Designing a nanobody against MutS

The target is the DNA mismatch repair protein MutS from Bacteroidota, possibly a single domain of it. Its site combines a strand near the N terminus with neighbouring helices and loops.

Target sequence: MAKLKLDLHEIFNKSKELERSLNEIFQEAIDCKIDTIEIIHGKGTGQLKKRVLRFLQQPDIKNKYHRIDKDSKNFGRLFVYFKF

Starting nanobody: QVQLQESGGGLVQAGGSLTLSCAVSGLTDSKNAMGWFRQAPGKEREFVAAIGPSGRNAYYTDSVKGRFTISRDNAKNTVFLQMNSLKPEDTAVYYCAAEDVYSVIGYASESNYDYWGQGTQVTVSS

Predicted complex (target, then binder):
């Protein structure tokens, strides 16, 4: 199964780099018809996870994917699934 | 099995131009990020440029920005490095590399690249 991975664990300038990286990986998945994105946001304070989820809930983004999976066994990552 | 073959290396005068090519076989359809690295004599191998699976997103080390352009032709499974305004310090063996899983942020790290070519020599004379 084809997958893209976005590891946000060590981003220092999180606001600008986060938005850019998320838009870029969505663009790549759609352009290449890759059905899964793994987003590694880390466990920390949960602030990065919240920002990722906020991005995913934007109407223009939400209409592009099929569903998300918040990995119950690894709370530092989530998956985005597409249907092409 | 995955194979990467570089070509296009050679001797060129400072200020000149050269195009490197990397033919990729054994990888499935446009799902791999590709990179170019280089190693000068007596130095560690260093990141030069990387390109995402779609060809739309490209990244460069600072010393080559504005002079080098990475591109890809996914129909031909080929990656290119256009090198303009070459300097003697660009002299190195250039390696093509491929990621099995695209890491948007880790594009400059050798450890994220699973497959490597044999390298092609670029020599820039003063």
């Amino acid at each position: 199964m084809a997958k893209l991975k976005l590891d946000l664990h060590e981003i220092f300038n999180k606001s600008k780099e986060l938005e850019r990286s998320l838009n870029e990986i969505f663009q790549e998945a759609i352009d290449c018809k890759i059905d899964t994105i793994e987003i590694i946001h880390g466990k920390g304070t949960g602030q990065l996870k919240k920002r990722v989820l906020r991005f995913l809930q934007q109407p223009d983004i939400k209409n592009k994917y099929h569903r998300i999976d918040k990995d119950s066994k690894n709370f530092g990552r989530l998956f985005v699934y597409f249907k092409f | 099995q995955v194979q990467l073959q570089e070509s296009g290396g050679g001797l060129v005068q400072a200020g000149g131009s050269l195009t490197l090519s990397c033919a990729v076989s054994g990888l499935t359809d446009s799902k791999n990020a590709m990179g170019w690295f280089r190693q000068a004599p007596g130095k560690e191998r260093e990141f030069v440029a990387a390109i995402g699976p779609s060809g739309r997103n490209a990244y460069y080390t600072d010393s080559v920005k504005g002079r080098f352009t990475i591109s890809r032709d996914n129909a031909k499974n080929t990656v290119f490095l256009q090198m303009n305004s070459l300097k003697p310090e660009d002299t190195a063996v250039y390696y093509c590399a491929a990621e099995d899983v695209y890491s948007v942020i880790g594009y400059a790290s050798e450890s994220n690249y699973d497959y490597w070519g044999q390298g092609t020599q670029v020599t820039v004379s003063s």

Numbering is sequential along each chain, not by an antibody scheme. All structures and outcomes here are computed predictions of the interface, not measurements. Every replacement is in the binder, and each trial is compared with the baseline, the best design so far.

Trial 1. Does binding go down after G52R? Prediction: Yes, it goes down. G52 in CDR2 only grazes target E28, and with arginine the binder has no reliable pose. There may be too little room for a long side chain, even one opposite in charge to E28.

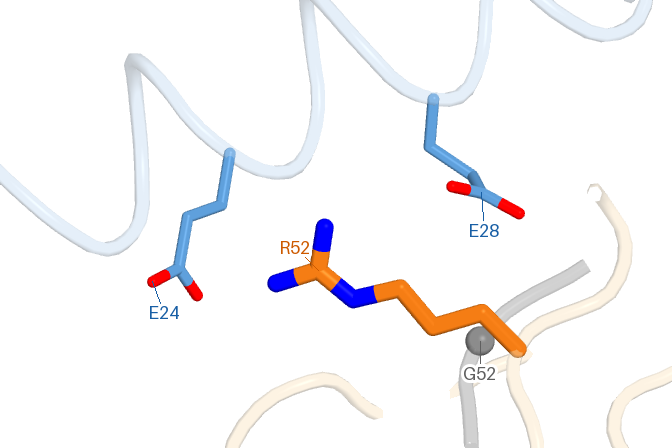
G52R near target E24 and E28, with the old side chain gray, the new one orange and target residues blue. Each close-up shows one of several predicted models, with close polar atoms joined by dashes; the discussion ignores those that don't recur across predictions.

Trial 2. Is A33I/A58P beneficial, detrimental or neutral? Prediction: Detrimental. Neither alanine, in CDR1 and CDR2 respectively, steadily touches the target, yet the pose becomes uncertain. Added bulk or a constrained backbone may disturb the loops.

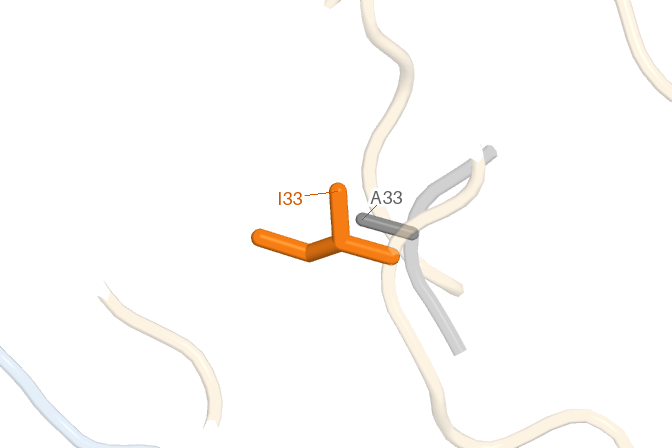
A33I, with no target residue close enough to draw.

Trial 3. How does D100T/I105P bind compared with the baseline? Prediction: More tightly, and it becomes the baseline. In CDR3, T100 brushes target K3, where aspartate had no steady contact. P105 rests on target D7 and E10, whereas isoleucine lay against L6, L8 and I11. Binder V104 gives up target I25 but gains backbone hydrogen bonds with K5 and D7. This strand-like pairing may explain the gain, though neither replacement can be credited alone.

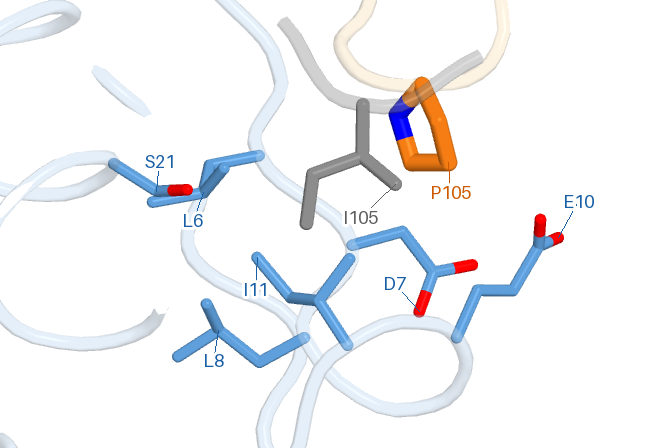
I105P among target L6, D7, L8, E10 and I11.

Trial 4. Would Y102R/S103N bind any differently? Prediction: Yes, far more weakly. Y102 lies against target L4, I25 and E28 and pairs its backbone with K5, which binder S103 only skims. The variant finds no dependable pose, perhaps because arginine's charge suits this partly hydrophobic patch poorly, although asparagine may contribute.

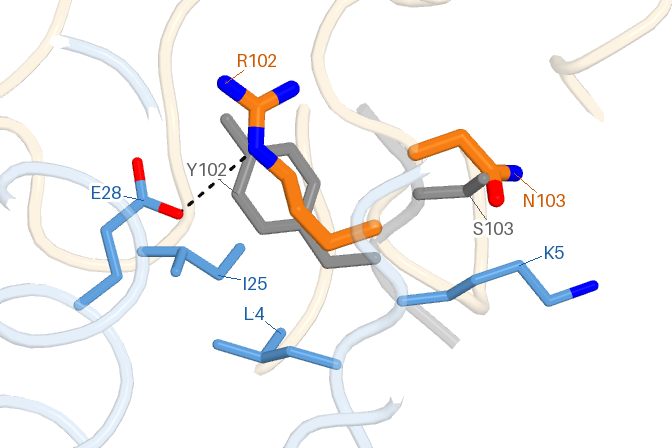
Y102R/S103N beside target L4, K5, I25 and E28.

Trial 5. Is S54Y an improvement or a liability? Prediction: A large liability. S54 in CDR2 hydrogen-bonds to target E28 through both backbone and side chain, and touches D31. Tyrosine leaves the placement unresolved, probably because its ring cannot fit where the small hydroxyl does.

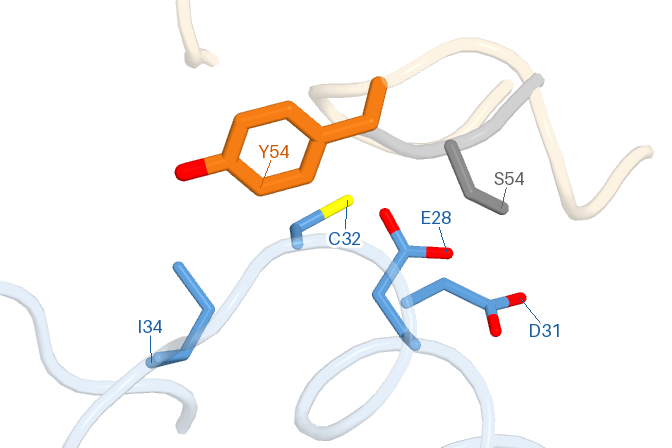
S54Y near target E28, D31, C32 and I34.

Trial 6. Does Y102L lower binding? Prediction: No, it raises it greatly and becomes the baseline. Leucine keeps the backbone bond with target K5 but sheds tyrosine's packing on L4, I25 and E28, while binder V101 gains contact with L4. A smaller hydrophobic side chain may let CDR3 settle more comfortably against the strand.

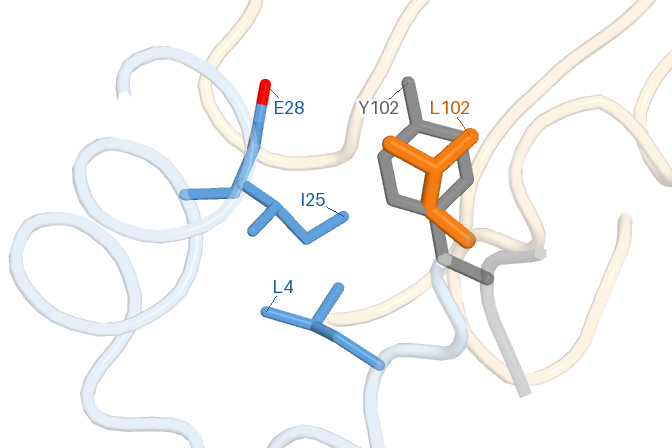
Y102L beside target L4, I25 and E28.

Trial 7. Which label fits V101I/S103T: beneficial, detrimental or neutral? Prediction: Detrimental. V101 touches target A2, K3, L4 and I34, but isoleucine keeps only K3. T103 leans on target K5 more than serine does, and binder K31 and P53 pick up target A2 and I34. These gains apparently fail to offset the poorer fit at 101, though the two replacements are not separated.

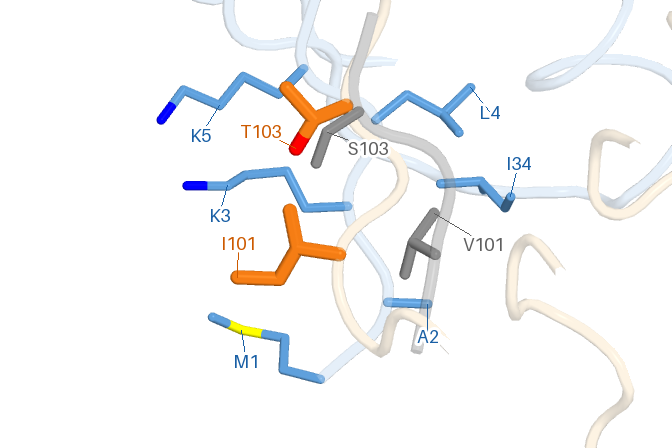
V101I/S103T near target A2, K3, L4, K5 and I34.

Trial 8. How does N32Y compare with the baseline? Prediction: It binds far more weakly. Neither side chain at this CDR1 position steadily reaches the target. Contacts even appear elsewhere, including a backbone bond between binder L102 and target K3, so they do not explain the loss.

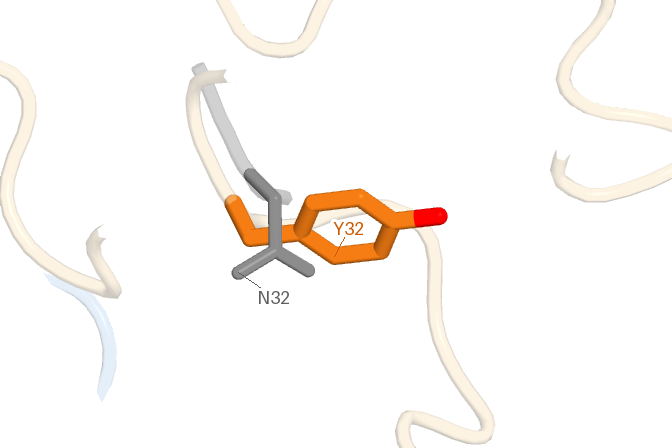
N32Y, with no target residue near enough to show.

Trial 9. Would N57S change binding? Prediction: Yes, it is much weaker. N57 in CDR2 rests on target E24 and hydrogen-bonds to both its backbone and E28. Serine bonds to E28 but loses E24, suggesting that the longer amide is needed to bridge these two turns of helix.

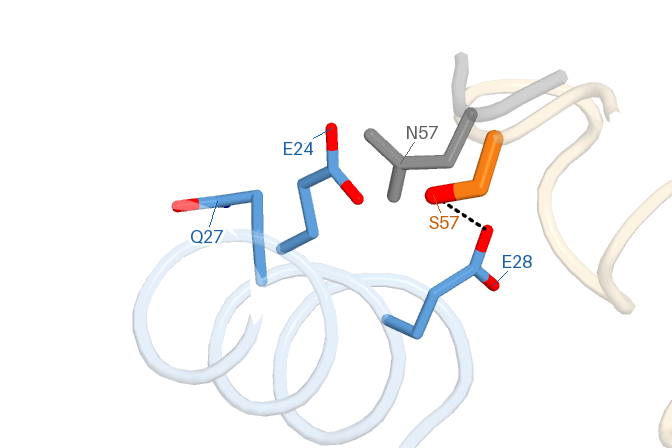
N57S beside target E24, Q27 and E28.

Trial 10. Does K31S help or hinder? Prediction: It hinders greatly. K31 in CDR1 lies against target I34, and with serine no trustworthy pose emerges. Lysine's long hydrocarbon stem probably supplies packing that serine cannot.

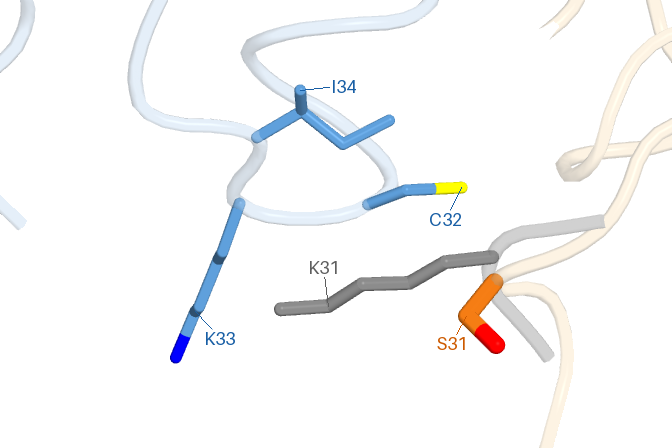
K31S laid onto the earlier design's pose, near target C32, K33 and I34.

Trial 11. Does binding fall with V101Y/S109R? Prediction: No, it rises, and both replacements join the baseline. Y101 keeps valine's contacts with target K3 and I34 but not A2 or L4. Further along CDR3, R109 forms a salt bridge with target E10, where serine had no lasting contact. That charge pair is a plausible source of the gain, but neither replacement is tried alone.

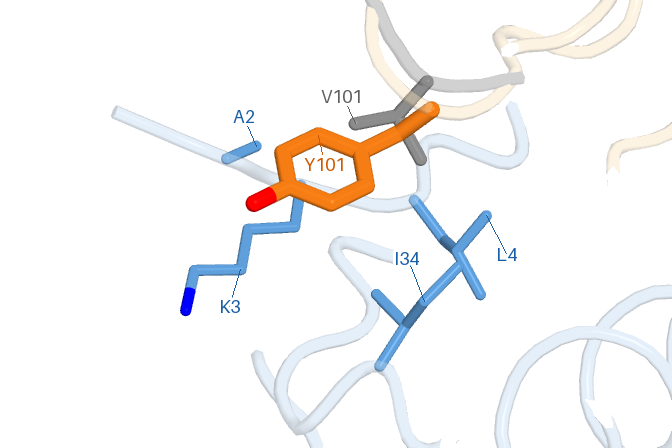
V101Y near target A2, K3, L4 and I34.

Trial 12. Is K31S/V104P beneficial, detrimental or neutral? Prediction: Strongly detrimental, with no settled pose. In the baseline, K31 now hydrogen-bonds to the backbone of target K33 as well as touching I34, while V104 pairs with target K5 and D7 and rests on L6. Serine lacks lysine's reach and proline lacks a backbone NH, so both anchors may suffer.

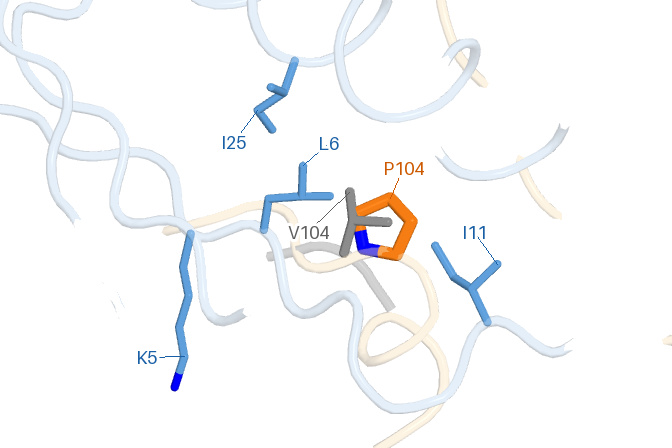
V104P among target K5, L6, I11 and I25.

Trial 13. How does K31S/A33V bind relative to the baseline? Prediction: Far more weakly. The pair removes the lysine that holds target K33 and I34 and enlarges an alanine with no steady target contact. The pose becomes doubtful, and either change could be responsible.

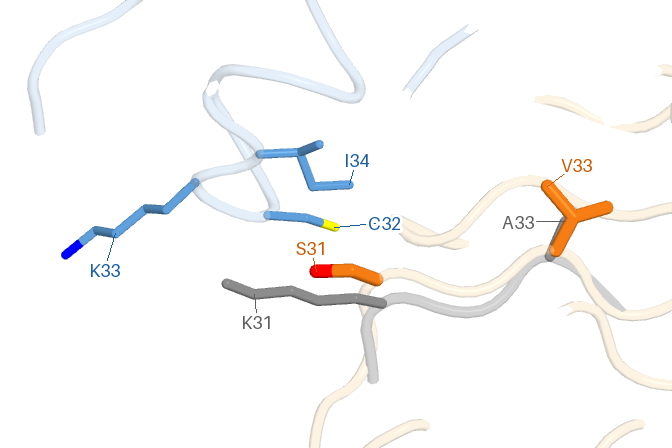
K31S/A33V laid onto the earlier design's pose, near target C32, K33 and I34.

Trial 14. Would K31S alone make a difference to this baseline? Prediction: Yes, binding is much weaker. Again the binder cannot be placed with confidence. Losing lysine's hold on target K33 and I34 seems sufficient to account for the two preceding results.

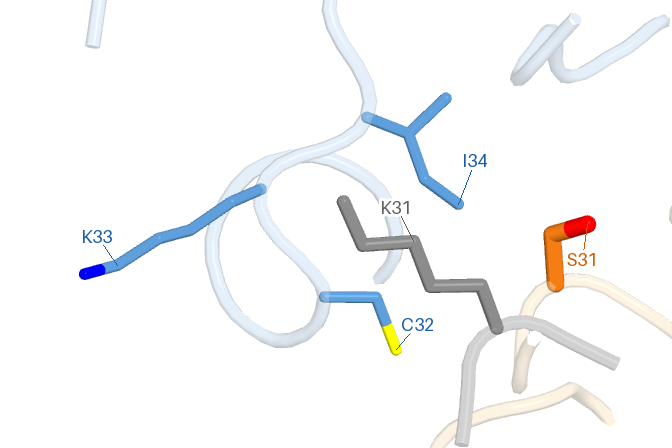
K31S near target C32, K33 and I34.

Trial 15. Is D29F an asset or a liability? Prediction: A liability. Neither residue steadily touches the target, but binder K31 loses its packing on target I34, and binder P53 loses E28. Swapping a charge for an aromatic ring may shift CDR1 and its neighbours.

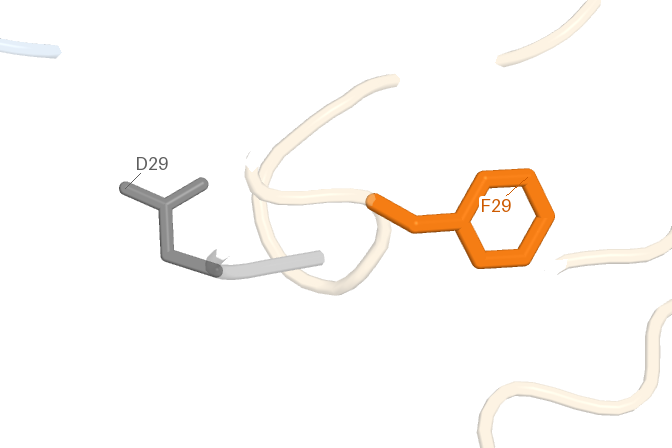
D29F, with the old binder laid onto the new pose and no target residue close enough to draw.

Trial 16. Does binding drop after A33V? Prediction: Yes, sharply. A33 makes no steady target contact, yet valine alone leaves no reliable pose. Together with the variant carrying isoleucine here, this suggests that branched side chains crowd the nanobody's own loops.

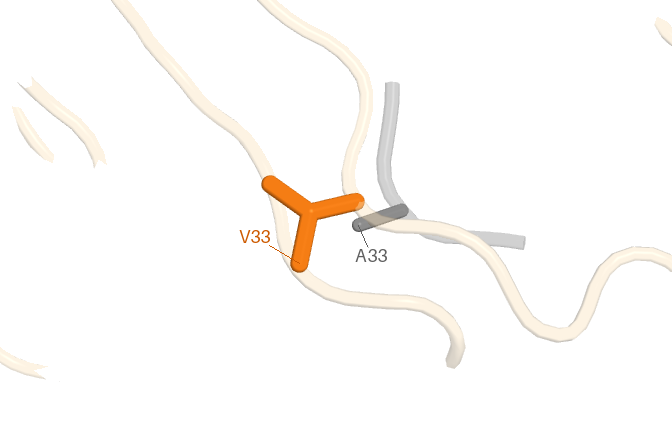
A33V, with no target residue within drawing range.

Trial 17. Would you call N32Y/V104P beneficial, detrimental or neutral? Prediction: Strongly detrimental. Y32, like asparagine, stays off the target. P104 merely grazes target K5 and L6, losing valine's backbone bonds with K5 and D7. The broken pairing probably hurts, but N32Y is already costly alone, so proline's share is unclear.

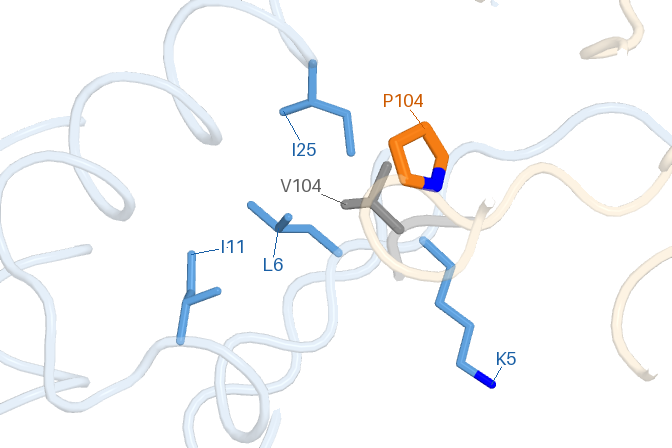
V104P beside target K5, L6, I11 and I25.

Trial 18. How does S103P bind compared with the baseline? Prediction: Far more weakly. Proline brushes target K5 just as serine does, but the flanking binder residues L102 and V104 both lose their backbone bonds with K5. The rigid ring probably bends CDR3 out of its pairing geometry.

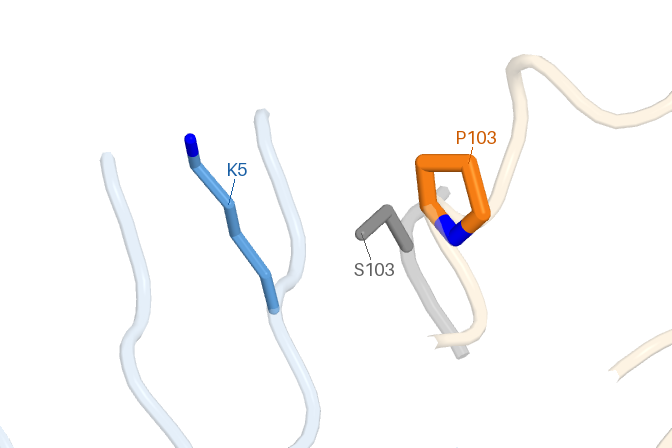
S103P beside target K5.

The best design overall comes from trial 11 and carries D100T/V101Y/Y102L/I105P/S109R. It has a confidently modelled interface and is predicted to bind far better than the starting nanobody.

Final sequence: QVQLQESGGGLVQAGGSLTLSCAVSGLTDSKNAMGWFRQAPGKEREFVAAIGPSGRNAYYTDSVKGRFTISRDNAKNTVFLQMNSLKPEDTAVYYCAAETYLSVPGYARESNYDYWGQGTQVTVSS

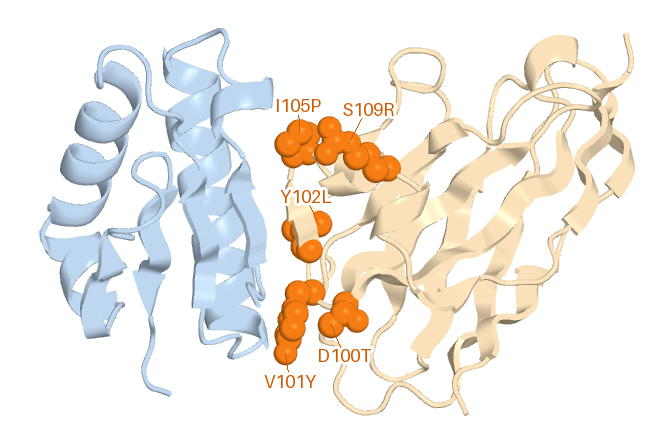
The whole final complex, with the target pale blue, the binder pale orange and side chains that differ from the start as orange spheres.

The predictions favor a CDR3 that pairs its backbone with the target strand at K5 and D7, with hydrophobic L102 and V104 against target I25 and L6. Binder Y101 by target K3 and I34, P105 by D7, E10 and I11, and a positive R109 opposite E10 complete this side, though each arrives with another replacement.

On the acidic helix, the predictions favor a small polar S54 at target E28 and an N57 amide spanning E24 and E28, while binder R56 retains its salt bridge with D31. In CDR1, they favor a long K31 reaching target K33 and I34.

They disfavor shortening binder K31 or N57, adding bulk at 52 or 54, and placing proline at 103 or, less certainly, 104. Larger side chains at binder 29, 32 and 33 also fare poorly, even though these positions lie outside the steady interface.